Nanobody variants against an ACT domain-containing protein

The target is an ACT domain-containing protein from Pseudomonadota.

Target sequence: MTVAIKALDQLISSMQPELQPEVYVYCVWPLNKSWHGPLPLATFREKEGLTLVLTEPQAKDYQLDVLFRARWISLTVHSALEAVGLTAAFAQALADAGLSCNVFAGAYHDHLLVPVDQAEAAMQVLAQLQQSKQHHRQKG

Starting nanobody, numbered sequentially along the chain: QLQLVESGGGLVQAGGSLRLSCTASGSTGTMGWFRQGPGKEREFVAVITADGRAPYYVDSVKGRFTISRDNAKNTLYLQMNSLKSEDTAVYYCAAGEPGRTGFDYWGKGTRVTVSS

The two are predicted to dock like this:
């Protein structure tokens, strides 16, 4: 139990949130049609259609209806296999600050899509969470 | 309907201080301050958790601004020290519903002008 808690703290302190420059949007593509546009940041197939996460200009070029506008935050630590405690920690910190997030687990990293107007606040929450776990690394 | 009323804005010399207040008509979740400078989009300044224990700031104001809240008075504060001309903006109070994410309620704003 003590080892697991310490390992989580080290994982949190090692994450490096990076805010990406583009605005991304959620769109839906019909399942009975092939998508021939740009490679999406992410896709997910649902019964209602294929979710496409595209940059805002890409969605506009294809005249897609926009469901949600977001900014992409990448967590650079390799955490996908060990993310259970990490995901809970940053999601709770964001929720406590009144901020939303959508998590995508990539093969190597976790990724967040947060509302455009909350992205800078989200970065500060994540940075402060990271910093709050760094005291174990300094003797003082 | 929850109402938010800001006060404390004004004209101040660079290096000076101002304290903004925002009174809510009822209980709120997370509260925060946002600002909109001339010709700019509204940007995050600071937010504080519902219990008042965890503040968060944009990098440009860290060490100069302090957010706090008094839940008994339903009032949010922003102490602004060492003001710079780039802090000139209309400052908006924002609040969310208890137990929900996002900022559903906004004040009309209070103008802060920092002269150099």

All structures and binding changes described here are computed predictions, not laboratory measurements.

Step 1. What does the binder edit T101D do to the starting design? Result: The variant scores far below the start. T101 lies against target loop residues G98, L99 and S100 and hydrogen-bonds to S100, whereas the aspartate variant has no reliably predicted binding arrangement. Aspartate lacks threonine's methyl group and carries a charge that may be costly to shield from water against this loop. The start remains the current lead.

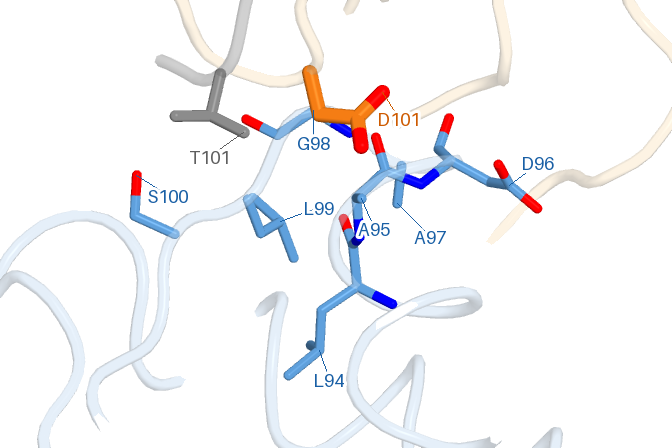
T101D is laid onto the earlier design's pose near target G98, L99 and S100, with the old side chain gray, the new one orange and target residues blue. These views use one predicted model apiece and draw its polar contacts as dashes; the discussion ignores those that don't recur across predictions.

Step 2. How does the binder fare with Y56M? Result: The edit is predicted to weaken binding greatly. Y56 rests on a helical patch formed by target A97, Q124, V125 and Q128. With methionine, the binder cannot be placed with confidence, perhaps because a narrow, flexible chain cannot cover this patch as a flat ring does. Tyrosine stays.

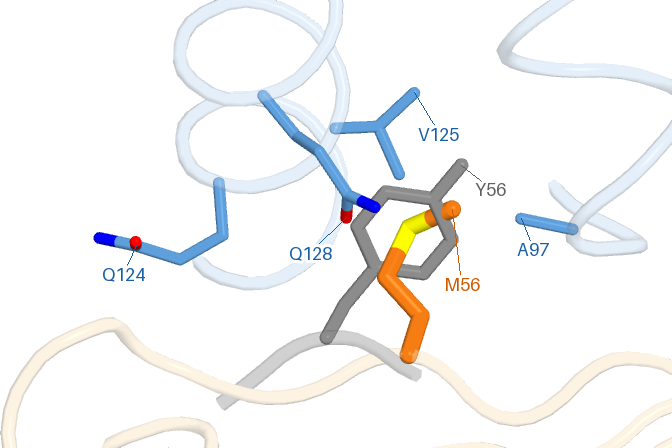
Y56M is shown with target A97, Q124, V125 and Q128.

Step 3. What happens when F103Y adds a hydroxyl to a binder ring? Result: This variant comes out ahead in the prediction. F103 only grazes target L99, while Y103 hydrogen-bonds to the backbone of target A97 and sits against target G98. Elsewhere, binder T101 gains contact with target A95 but loses its hydrogen bond to target S100, and binder T30 loses its hydrogen bonds to the backbone of target A97 and G98. The new interactions appear to outweigh these losses, and F103Y joins the current lead.

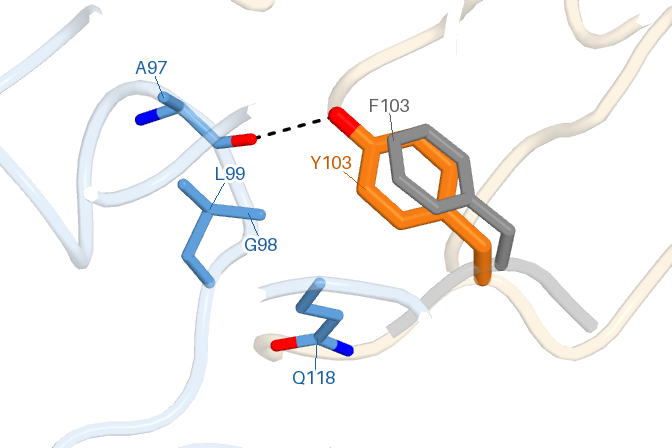
F103Y is shown with target A97, G98, L99 and Q118.

Step 4. Does P55T change how the binder ranks? Result: It scores about level with the current lead. Proline and threonine both hydrogen-bond to target Q128 through their own backbone, which may be why swapping the side chain matters little. Binder T30 also gains a hydrogen bond to the backbone of target D96, without evident benefit. P55 is retained.

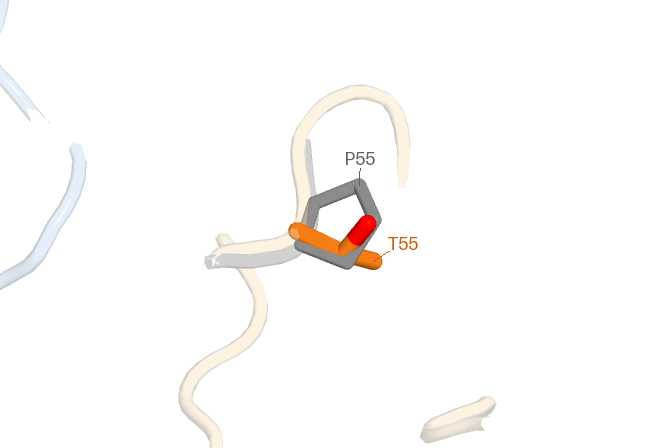
P55T is shown with no target residue close enough to be drawn.

Step 5. What follows from putting an aromatic ring into the binder with T101F? Result: A large reduction in affinity is expected. In the current lead, T101 fits against target A95, G98 and L99, but the phenylalanine variant yields no dependable complex. The ring is probably too bulky for this spot. Taken with T101D, this suggests that the position suits a small, uncharged side chain, and threonine stays.

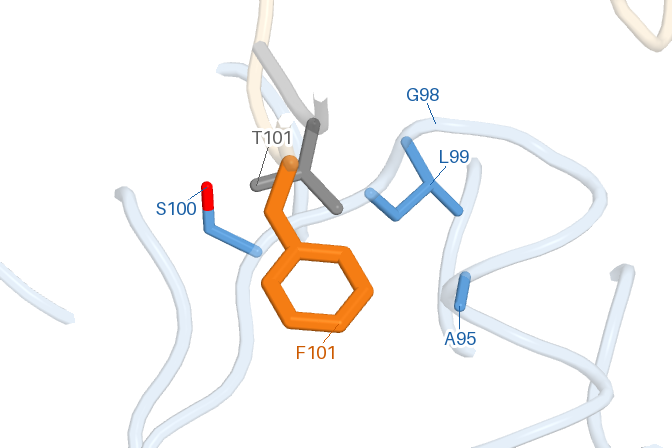
T101F is shown with target A95, G98, L99 and S100.

Step 6. What is the effect of Y56F, which removes a hydroxyl from the binder? Result: The variant scores below the current lead. F56 touches the same target residues as tyrosine: A97, Q124, V125 and Q128. However, binder F44 loses contact with target Q124, and binder T101 with target G98. The hydroxyl may help seat the binder as a whole, although no hydrogen bond of its own explains the difference. The edit is dropped.

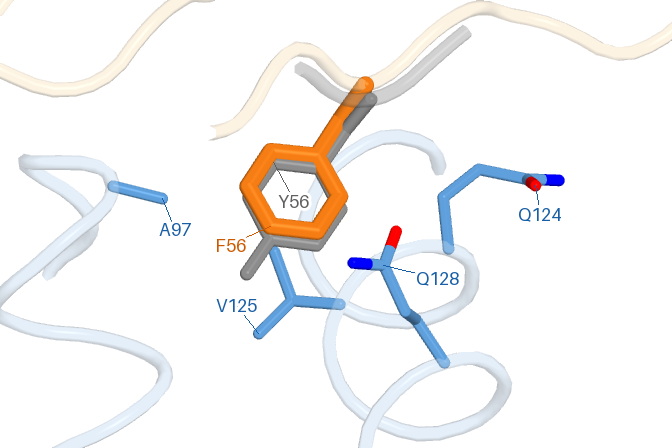
Y56F is shown with target A97, Q124, V125 and Q128.

Step 7. How does a different ring, Y56H, compare at that position? Result: It comes out far behind in the prediction. Tyrosine spans the target surface from A97 to Q128, while histidine leaves the binder's placement uncertain. Its smaller, more polar ring is plausibly a poor partner for the nonpolar side chains of target A97 and V125. The current lead is unchanged.

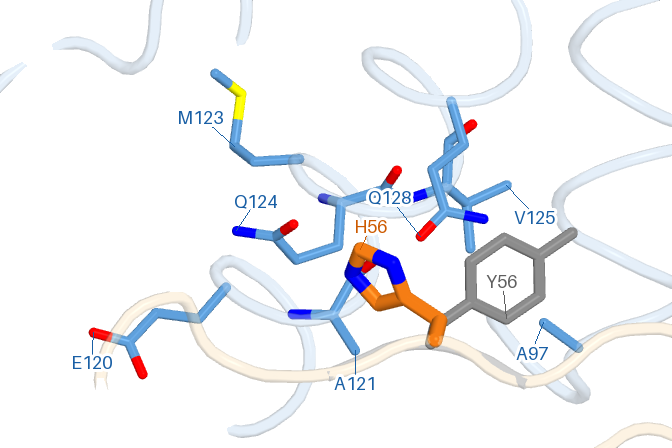
Y56H is laid onto the earlier design's pose near target A97, Q124, V125 and Q128.

Step 8. Where does the binder edit T49E leave the design? Result: Binding is predicted to weaken sharply. T49 touches target D96, and no trustworthy arrangement emerges once it becomes glutamate. A likely reason is repulsion between the two acidic side chains, though the added length could also contribute. T49 is kept.

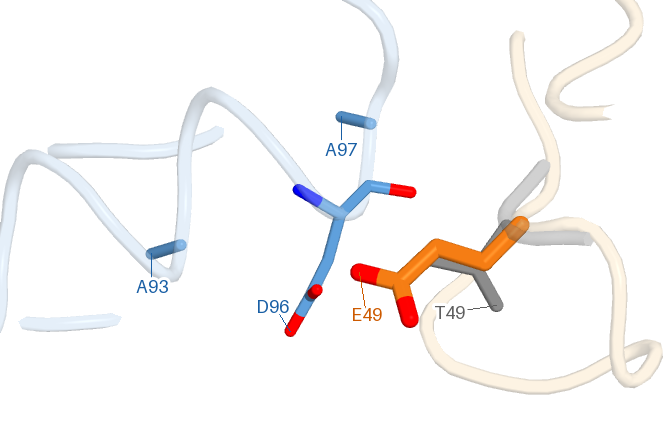
T49E is laid onto the earlier design's pose near target A93, D96 and A97.

Step 9. What if Y56L gives the binder a branched, nonpolar side chain? Result: The variant scores far below the current lead. Tyrosine's contacts with target A97, Q124, V125 and Q128 give way to a complex too uncertain to interpret. Nonpolar character alone seems insufficient: of the replacements tried, only phenylalanine preserves those contacts, which points to a need for a broad, six-membered aromatic ring. Y56 stays.

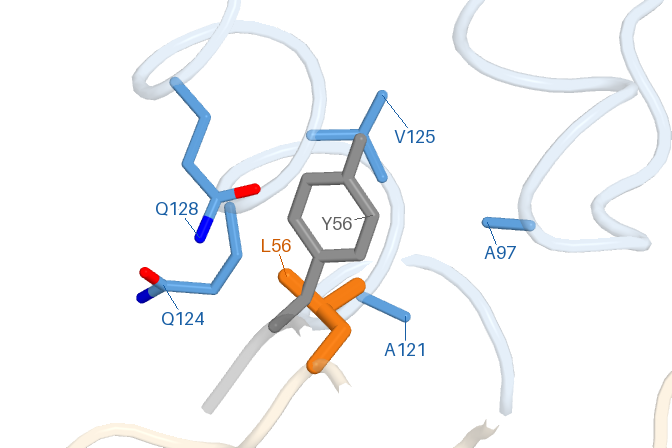
Y56L is shown with target A97, A121, Q124, V125 and Q128.

Step 10. How does the binder respond to Y103L? Result: This edit is expected to reduce affinity greatly. Y103 hydrogen-bonds to the backbone of target A97 and leans on target G98, whereas the leucine variant has no well-defined position on the target. Leucine is shorter and its side chain cannot form hydrogen bonds, so it probably cannot anchor this end of the target helix. The current lead keeps Y103.

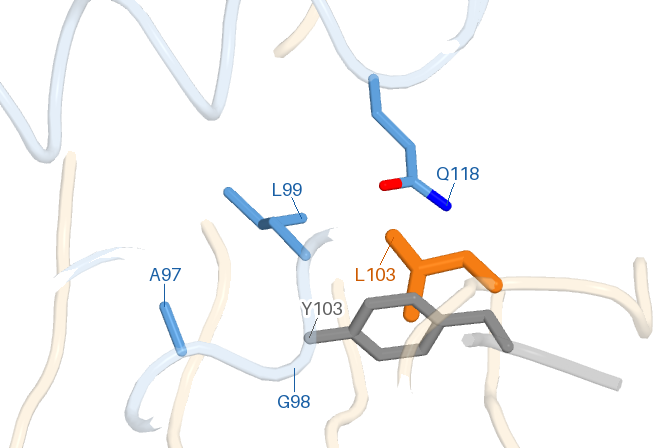
Y103L is shown with target A97, G98, L99 and Q118.

Step 11. What comes of trimming a binder side chain with T30A? Result: The edit is predicted to strengthen binding. In the current lead, T30 touches target A97 and G98 but no longer hydrogen-bonds to them, and A30 touches only target A97. The contacts alone do not explain the gain. Alanine may relieve crowding or remove a hydroxyl that lacks a partner on the target. The current lead now carries T30A/F103Y.

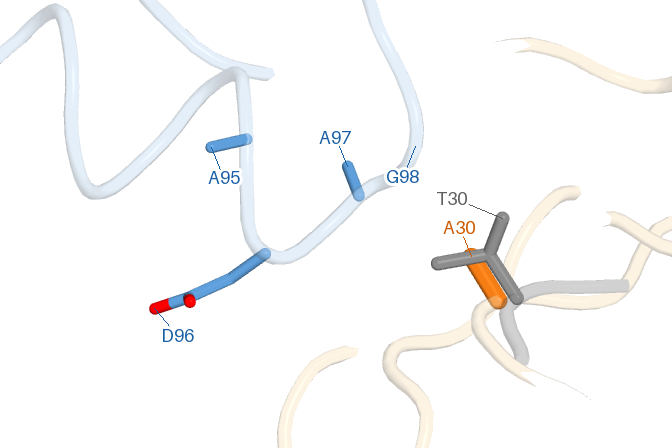
T30A is shown with target A95, D96, A97 and G98.

Step 12. What comes of enlarging a binder side chain with V47W? Result: The design falls far behind in the prediction. V47 makes only glancing contact with target A97, and with tryptophan no convincing complex forms. The large double ring probably needs more room than is available, since a light contact need not mean there is a cavity to fill. Valine remains.

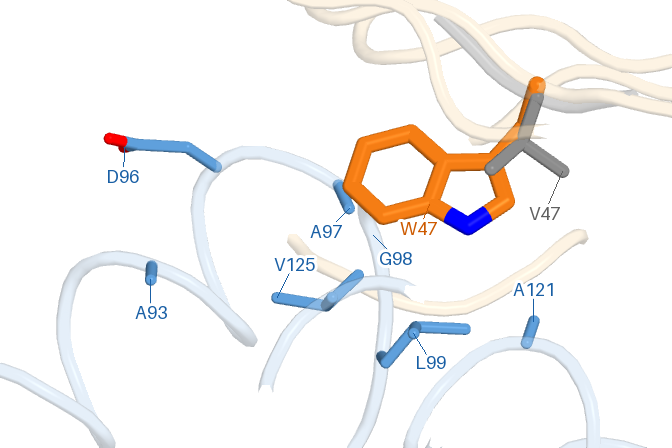
V47W is laid onto the earlier design's pose near target D96, A97, G98 and L99.

Step 13. How does G96T, which gives a binder glycine a side chain, affect the ranking? Result: It scores above the current lead. Binder G96 has no consistent contact with the target, while T96 rests against target G98. Threonine may extend the close fit around this glycine, and it may also stiffen the binder's own loop. The current lead becomes T30A/G96T/F103Y.

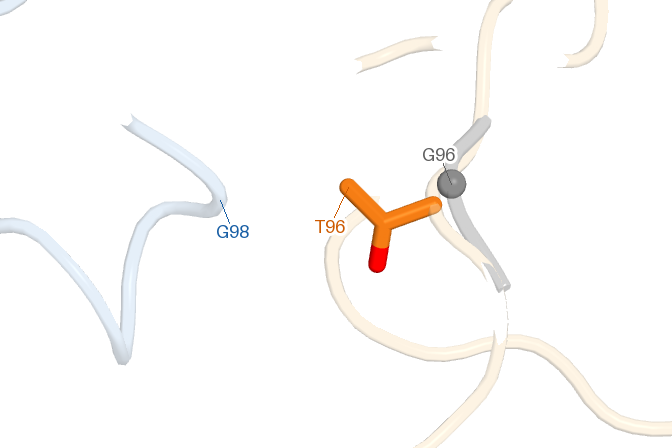
G96T is shown with target G98.

Step 14. What does the binder edit T49L bring? Result: It is expected to reduce affinity. T49 touches target D96, and L49 touches both D96 and A97 of the target, so wider contact brings no advantage here. Leucine may keep water away from the charged aspartate or crowd the site. Both leucine and glutamate are larger than threonine, which fits a preference for a compact residue. The edit is not carried forward.

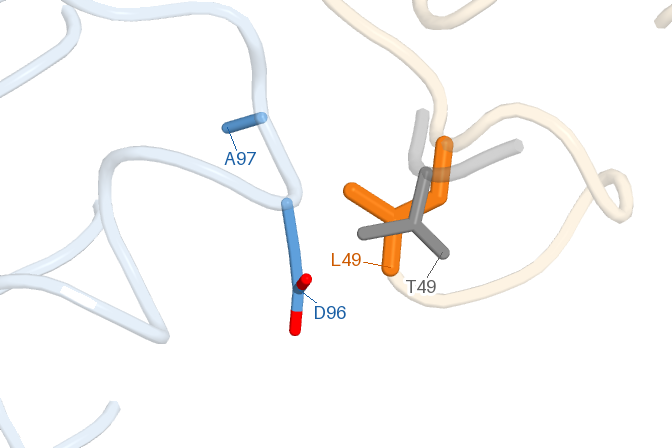
T49L is shown with target D96 and A97.

Step 15. What happens when Y103K places a positive charge on the binder? Result: Binding is predicted to be much weaker. Tyrosine's hydrogen bond to the backbone of target A97 and its contact with target G98 have no clear counterpart, because the lysine variant cannot be reliably positioned. Lysine can donate hydrogen bonds, but it is flexible and strongly hydrated. As with leucine, the absence of a rigid ring that aims a hydroxyl probably matters. Y103 stays.

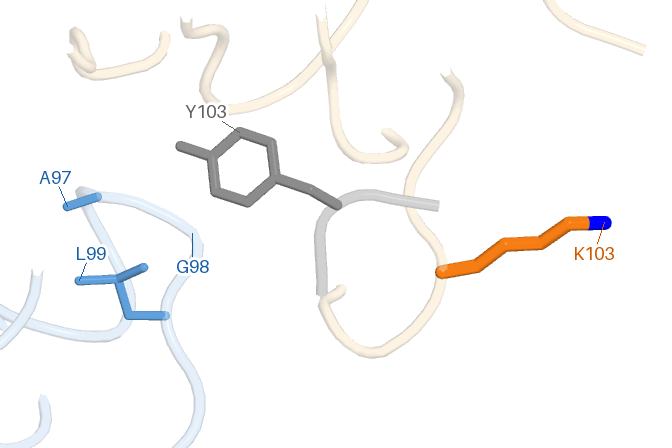
Y103K is laid onto the earlier design's pose near target A97, G98 and L99.

The best design overall is T30A/G96T/F103Y. It scores far above the start, and its interface is predicted with confidence.

Final sequence: QLQLVESGGGLVQAGGSLRLSCTASGSTGAMGWFRQGPGKEREFVAVITADGRAPYYVDSVKGRFTISRDNAKNTLYLQMNSLKSEDTAVYYCAATEPGRTGYDYWGKGTRVTVSS

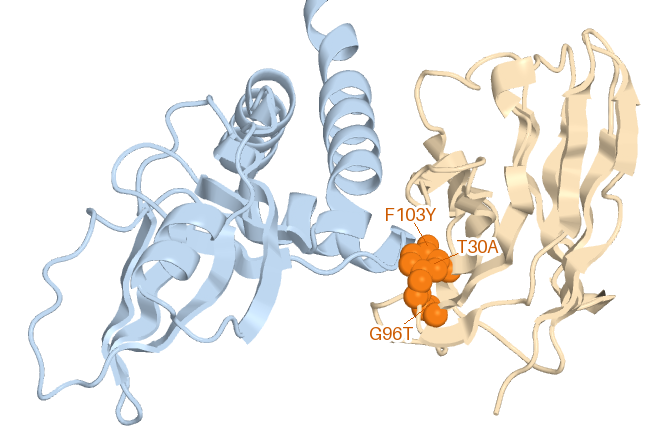
The whole final complex is shown with the target pale blue, the binder pale orange and the side chains that differ from the start as orange spheres.

The predictions favor a binder that fits closely around target A97 and the loop from G98 to S100, using uncharged side chains. Binder position 103 does best with tyrosine, which hydrogen-bonds to the backbone of target A97. Position 101 suits threonine, which in the final complex touches target A95, G98 and L99 and again hydrogen-bonds to target S100. A small alanine at binder position 30 and a threonine at 96 complete the fit, alongside a backbone-to-backbone hydrogen bond between binder G102 and target G98.

On the neighboring helical surface, the predictions favor tyrosine at binder position 56, covering target A97, Q124, V125 and Q128. Binder position 55 bonds through its backbone and accepts either proline or threonine, while position 49 prefers compact, polar threonine beside target D96. Binder F44 lies against target E120, A121 and Q124, binder D59 and K62 hydrogen-bond to target Q124, and binder E43 sits near the like-charged target E120, but no edit tests these positions. The changes to avoid in the binder, according to the predictions, are replacing either Y56 or Y103, adding bulk at 47, 49 or 101, and placing an acid at 49 or 101.